Side-chain changes in a nanobody designed against an Aeromonas caviae transposase

The target is an IS200/IS605 family transposase from Aeromonas caviae, possibly a single domain of it: SRHAAYALHVHLVFITKYRKPILGDLHHASFSQCAAEVCRDFGAELKECDGEADHVHMLIEYAPTVQLSVLVISLKAVTSRRLRYDFLDLRGAYSKPVLWT

The starting binder is a nanobody, numbered sequentially along its chain: QVQLVESGGGLVQAGGSLRLSCAASGRTSSILVRGWFRQAPGKEREFVAVVLTEYGDTDYAHSVKGRFTISRDNAKNTVYLQMNSLKPEDTAVYYCAVFKRGGSGGIENYWGQGTQVTVSS

A model of the two together, with the target as the first chain:
Amino acid sequence: SRHAAYALHVHLVFITKYRKPILGDLHHASFSQCAAEVCRDFGAELKECDGEADHVHMLIEYAPTVQLSVLVISLKAVTSRRLRYDFLDLRGAYSKPVLWT
Amino acid sequence: QVQLVESGGGLVQAGGSLRLSCAASGRTSSILVRGWFRQAPGKEREFVAVVLTEYGDTDYAHSVKGRFTISRDNAKNTVYLQMNSLKPEDTAVYYCAVFKRGGSGGIENYWGQGTQVTVSS
Repeated sequence: SRHAAYALHVHLVFITKYRKPILGDLHHASFSQCAAEVCRDFGAELKECDGEADHVHMLIEYAPTVQLSVLVISLKAVTSRRLRYDFLDLRGAYSKPVLWT
Repeated sequence: QVQLVESGGGLVQAGGSLRLSCAASGRTSSILVRGWFRQAPGKEREFVAVVLTEYGDTDYAHSVKGRFTISRDNAKNTVYLQMNSLKPEDTAVYYCAVFKRGGSGGIENYWGQGTQVTVSS
């Protein structure tokens, strides 16, 4: 129905810059918490979050009114800054203040 | 609570350039993201470019990468869109937008009135 609310879903993959295999279990847990908070700020929901040493995969449910481009840039910027603040090994992995491609 | 005023639109020949400006006023603290969107006749509004206010990170629609550059001047509460190598398919009304954290914890979207850009072949 055109009057029904629709939930959209997107799979996002953030890959570490240069695909460095630097993400461990504590980094993934921190990422997941941070990404969930950002999603909630946008009226979206982080449904799944997993990955390997060189990437994070997210399944995000969001309303049609959410500007996906804004959500994605916010997720990248906030998670990069939070993880690099919390983990010295991630700060030391790159010469610039960067985490994702 | 946020007022947006766009300027810089107009008519230009293909291959030409325009620079759009959008000044924000009102309650501009807590603006997180600034951007440009556009709407051609009969089409849905589409993303063009965004910039993070604090960090300066940018992103672009694929169709404008390499031709358009977004920038901001936080002191003037202004965002710019430099449009080079313009094509007829860039013809649209260009809207400035800001995305600000609201008091209730969500994101509030504010839109300008739009400025027409027409690219003739």

All structures and effects described here come from computational prediction, and none has been measured.

The first step makes the mutation Y55G in the binder's CDR2. The starting design, which serves as the reference, has no reliable predicted placement on the target, so the tyrosine has no assignable partner. The modelled interface deteriorates. The variant is also unplaced, and no contact can account for the difference.

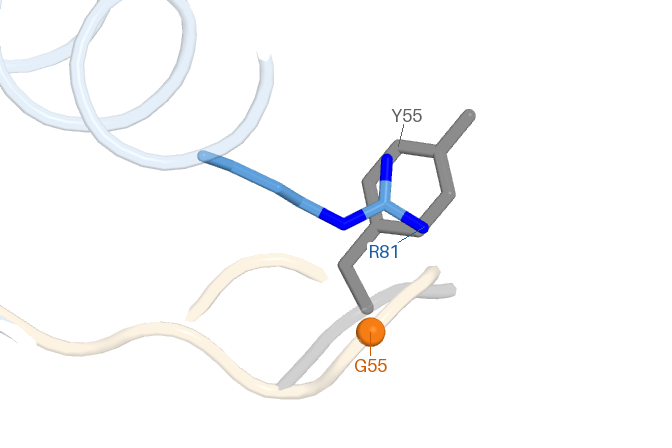
Y55G near target R81, with the old binder laid onto the new pose, the old side chain in gray, the new residue in orange and target residues in blue. Each close-up shows one of several predicted models, with close polar atoms joined by dashes; the text goes by what most predictions agree on, which may be fewer bonds.

D59N, also in CDR2, replaces an aspartate of unknown contacts with its neutral amide. Here too the modelled interface deteriorates. The binding mode stays uncertain, and removing this charge is evidently not enough to settle it.

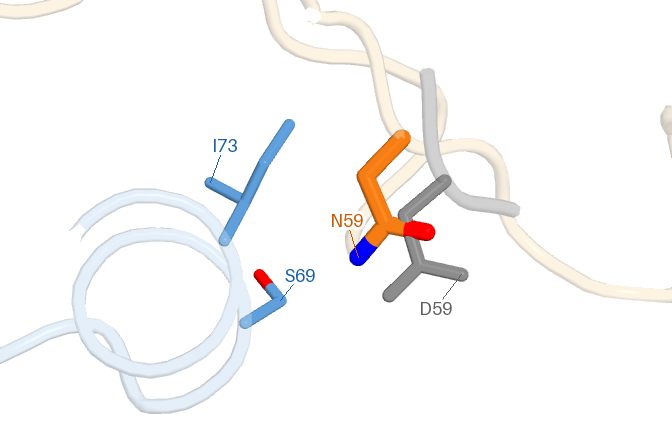
D59N with target S69 and I73.

In CDR1, V33L lengthens a hydrophobic side chain whose partners are likewise undefined. The result is a deterioration of the modelled interface. Without a dependable pose, there is no telling whether the extra carbon causes crowding.

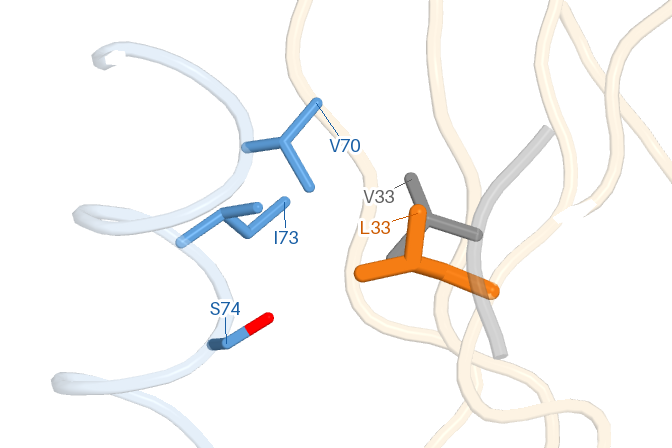
V33L with target V70, I73 and S74.

R101I exchanges a CDR3 arginine, with no established contact, for a branched hydrocarbon. The modelled interface deteriorates, and the starting design remains the reference. The variant finds no clear placement either, so a role for the positive charge is only a conjecture at this stage.

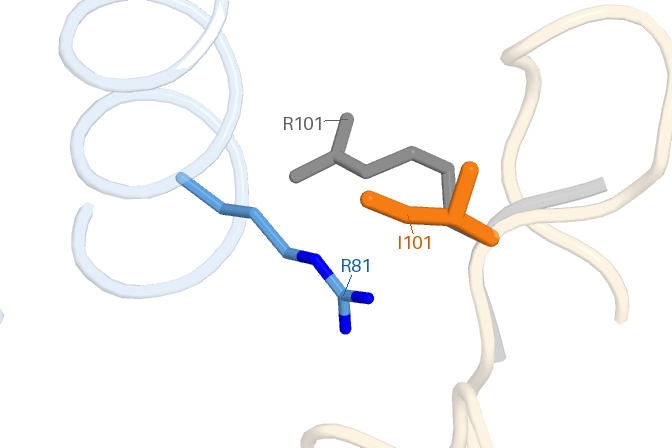
R101I near target R81, with the old binder laid onto the new pose.

K100P puts proline in place of the neighbouring CDR3 lysine, whose contacts are also unresolved. The modelled interface improves, and this variant becomes the reference. A credible pose now emerges, although P100 itself only grazes target D41. Because proline restricts the backbone, it may hold CDR3 in a shape that presents other residues to the target.

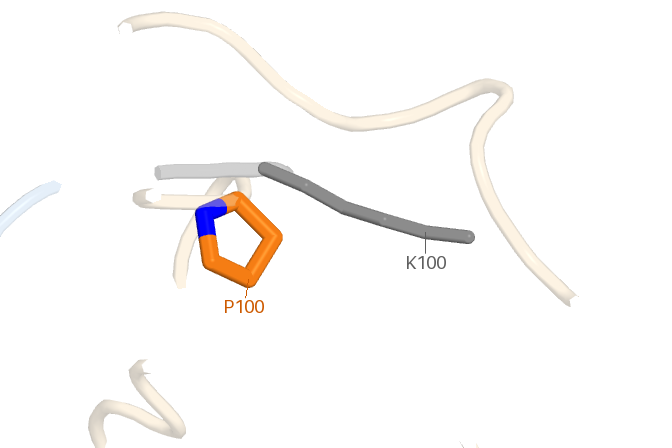
K100P, with no target residue close enough to be drawn.

L32K introduces a charge in CDR1, where the leucine rests against target F42. The modelled interface deteriorates sharply. The pose becomes unreliable, plausibly because an aromatic helix residue is better matched by a nonpolar partner than by a lysine, whose charged tip is costly to bury.

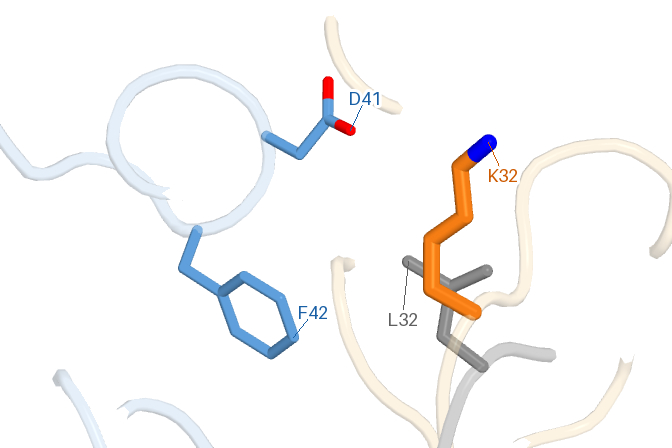
L32K with target D41 and F42.

T58I makes a CDR2 side chain larger and nonpolar, replacing a threonine that brushes target I73. With it the modelled interface improves, and the mutation is kept. I58 has no consistent target contact. Binder F47 moves its packing from target S69 to I73, while binder L52 leaves I73 and binder W111 leaves target Q67. The benefit thus appears indirect, perhaps arising from a better hydrophobic match between F47 and I73.

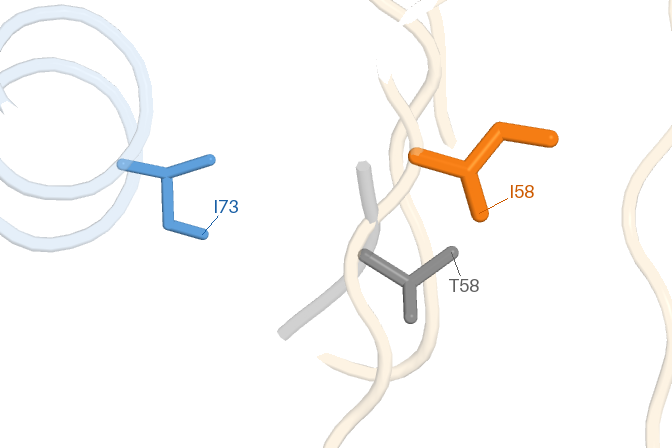
T58I with target I73.

The next step, F99L, alters a CDR3 phenylalanine that lies against target Q67 and V70. A large deterioration of the modelled interface follows, and the binder no longer docks convincingly. Leucine is still hydrophobic, which suggests that this site needs the breadth or flatness of the ring to span both residues.

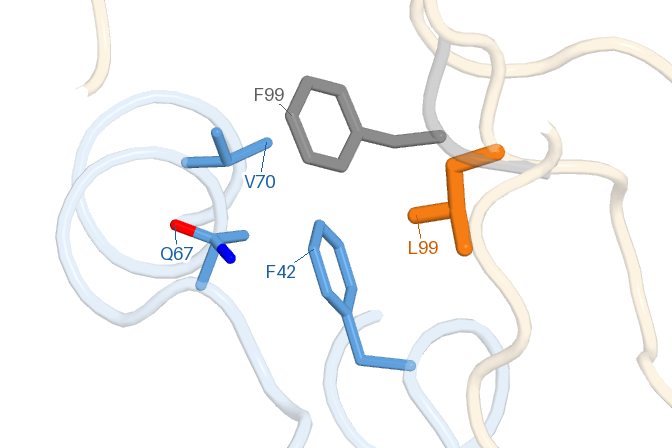
F99L with target F42, Q67 and V70.

Y55D returns to the CDR2 tyrosine, which in the present reference packs against target R81. The modelled interface deteriorates markedly, and no trustworthy pose remains. Aspartate could in principle pair with arginine, but it probably cannot replace the broad surface that an aromatic ring offers to that long side chain.

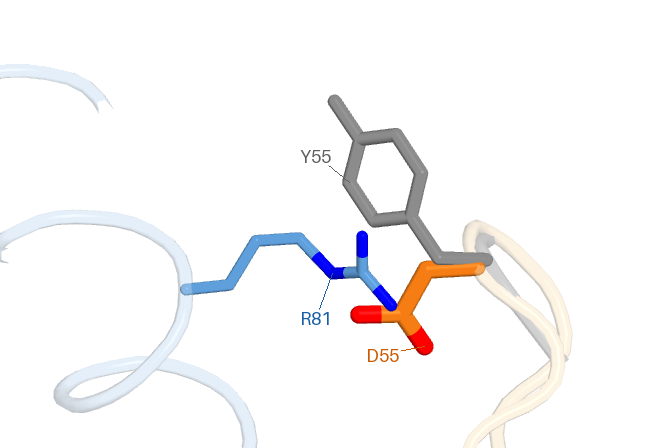
Y55D with target R81, the variant laid onto the earlier design's pose.

L32Y places an aromatic ring where the binder's leucine now touches target D41 and F42. Again the modelled interface deteriorates greatly. The placement dissolves into uncertainty, perhaps because tyrosine is too bulky, or its hydroxyl too polar, for the space that leucine fills.

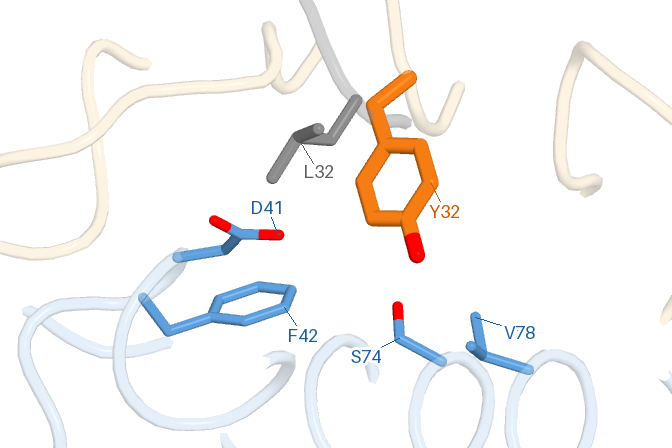
L32Y with target D41, F42, S74 and V78.

G103L adds a side chain to a CDR3 glycine in marginal contact with target G43. The modelled interface deteriorates, so the glycine stays. L103 finds no regular partner on the target, and the loop may have given up useful backbone freedom for nothing in return.

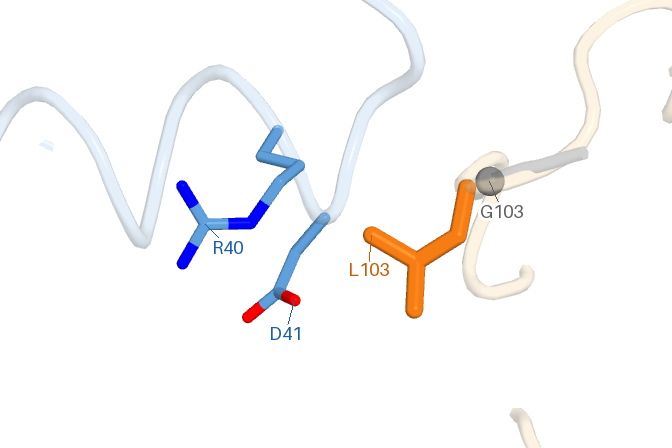
G103L with target R40 and D41.

D59S shortens and neutralizes the CDR2 aspartate, which by now sits against target I73. This time the modelled interface improves, giving a new reference. S59 retains the I73 contact, while binder V33 loses its packing with target F42. A small, uncharged residue is probably easier to accommodate beside isoleucine. Since asparagine did not help, size may matter as well as charge, although that mutation was tested before a pose had formed.

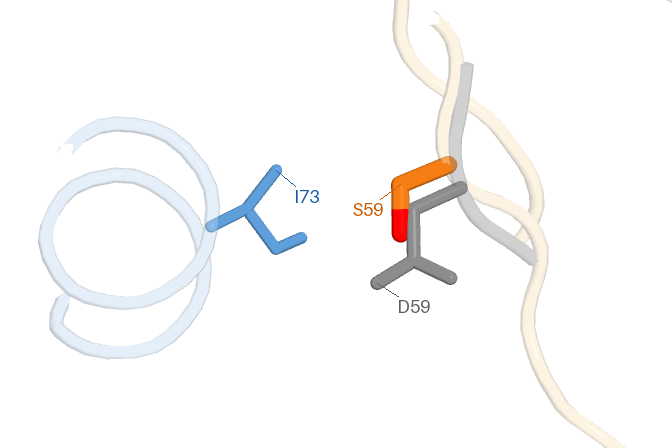
D59S with target I73.

L52D brings a carboxylate into CDR2 at a leucine that packs against target S74. The modelled interface deteriorates. The binder shifts, and D52 meets target A77. Binder S29 gains a backbone hydrogen bond to target R81, and binder L32 trades target D41 for A77 and V78. Binder V33 and F47 lose their hold on target V70 and I73, respectively. The charge seems poorly suited to this largely nonpolar helix face, and the new contacts apparently fail to compensate.

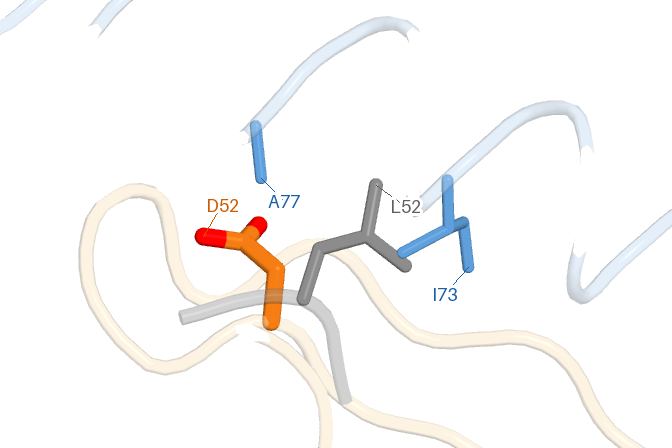
L52D with target I73 and A77, the old binder laid onto the new pose.

L32S tests a small polar residue at the CDR1 leucine, which contacts target D41 in this reference. The deterioration of the modelled interface is large, leaving no well-defined pose. Taken with lysine and tyrosine, serine suggests that the position needs a nonpolar side chain of about leucine's size.

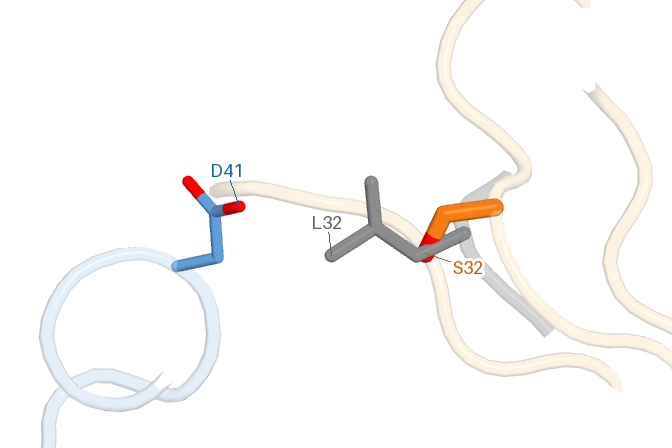
L32S with target D41, the variant laid onto the earlier design's pose.

D57F replaces a CDR2 aspartate that touches target A77 and forms a salt bridge with target R81. The modelled interface deteriorates strongly. F57 packs against target A77, V78 and R81, but the salt bridge is gone. Binder Y55 leaves R81 to contact target V78 and hydrogen-bond with target D41, and binder V50 and S59 both lose target I73. Added hydrophobic surface apparently cannot repay the loss of the charge pair and the disturbed packing around it.

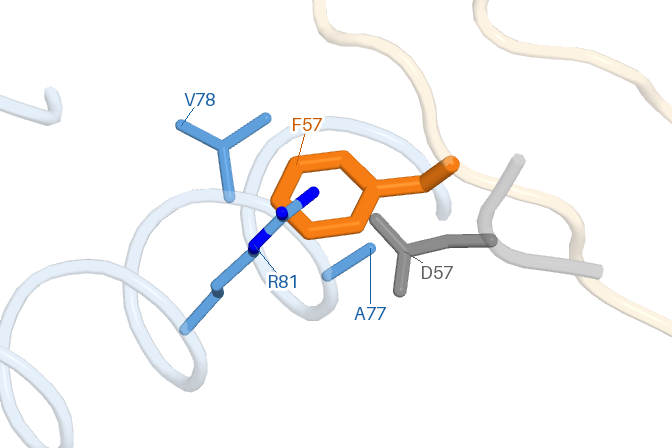
D57F with target A77, V78 and R81.

Y55S keeps a hydroxyl but removes the binder's ring from its contact with target R81. The modelled interface deteriorates severely, and the binder cannot be placed with confidence. Glycine, aspartate and serine all lack the aromatic surface, making its loss the likeliest common cause.

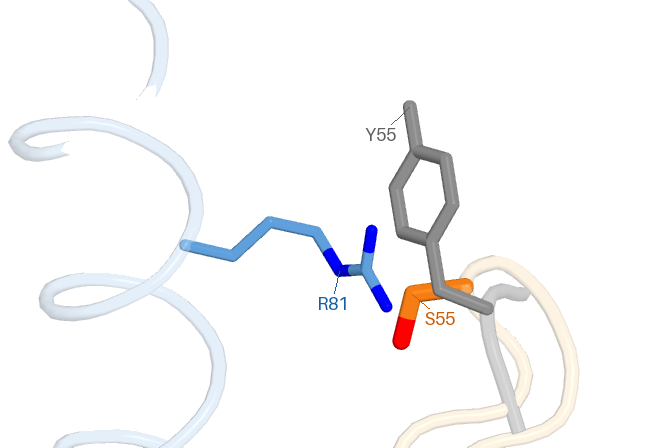
Y55S with target R81.

G105P stiffens CDR3 at a glycine that has no persistent contact with the target. The modelled interface improves, and the variant becomes the reference. P105 has no lasting partner either, and binder I107 ceases to pack against target F42. The contacts do not explain the gain, although a less flexible loop is one possibility.

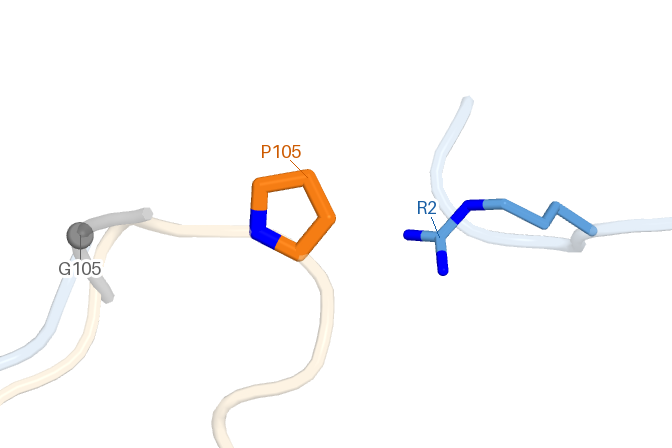
G105P near target R2, with the old binder laid onto the new pose.

The best design overall carries T58I, D59S, K100P and G105P. Its modelled interface is confidently placed and greatly improved over the start.

Its sequence is: QVQLVESGGGLVQAGGSLRLSCAASGRTSSILVRGWFRQAPGKEREFVAVVLTEYGDISYAHSVKGRFTISRDNAKNTVYLQMNSLKPEDTAVYYCAVFPRGGSPGIENYWGQGTQVTVSS

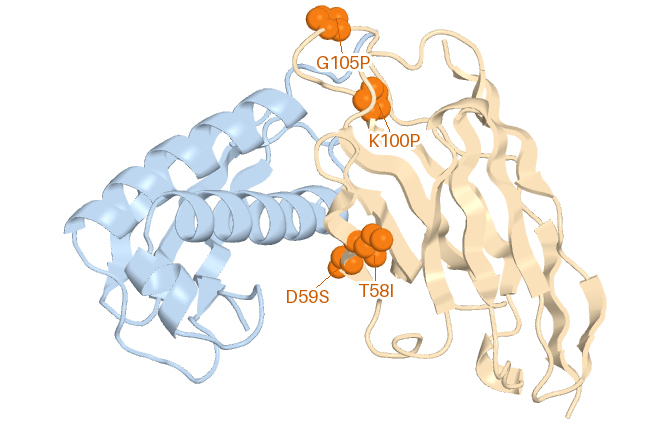
The whole final complex, with the target in pale blue, the binder in pale orange and the side chains that differ from the start as orange spheres.

The predictions favor a binder that covers the target's helical surface at F42, V70, I73 and S74, and the adjoining loop residue Q67, with mostly nonpolar side chains. Binder L32 and V33 meet F42, and V33 also reaches V70. Binder F37 and F99 cover Q67 and V70, while F47, V50 and S59 surround I73 and L52 rests on S74. Shape appears to matter alongside hydrophobicity, with leucine preferred at binder position 32, phenylalanine at 99 and a small neutral residue at 59.

Polar partners flank this patch. At target R81, the predictions favor both an aromatic ring, binder Y55, and a carboxylate, binder D57. Target D41 forms a salt bridge with binder R101 and a hydrogen bond between backbones with binder G102, and binder N109 hydrogen-bonds to the backbone of target T65. The G102 and N109 contacts are not tested by mutation.

The models also favor proline at binder positions 100 and 105 and isoleucine at 58, all with little or no direct contact. They argue against charge at binder positions 32 and 52, removal of the rings at 55 and 99, a bulky residue at 103, and trading either charged partner, D57 or R101, for a hydrophobic side chain.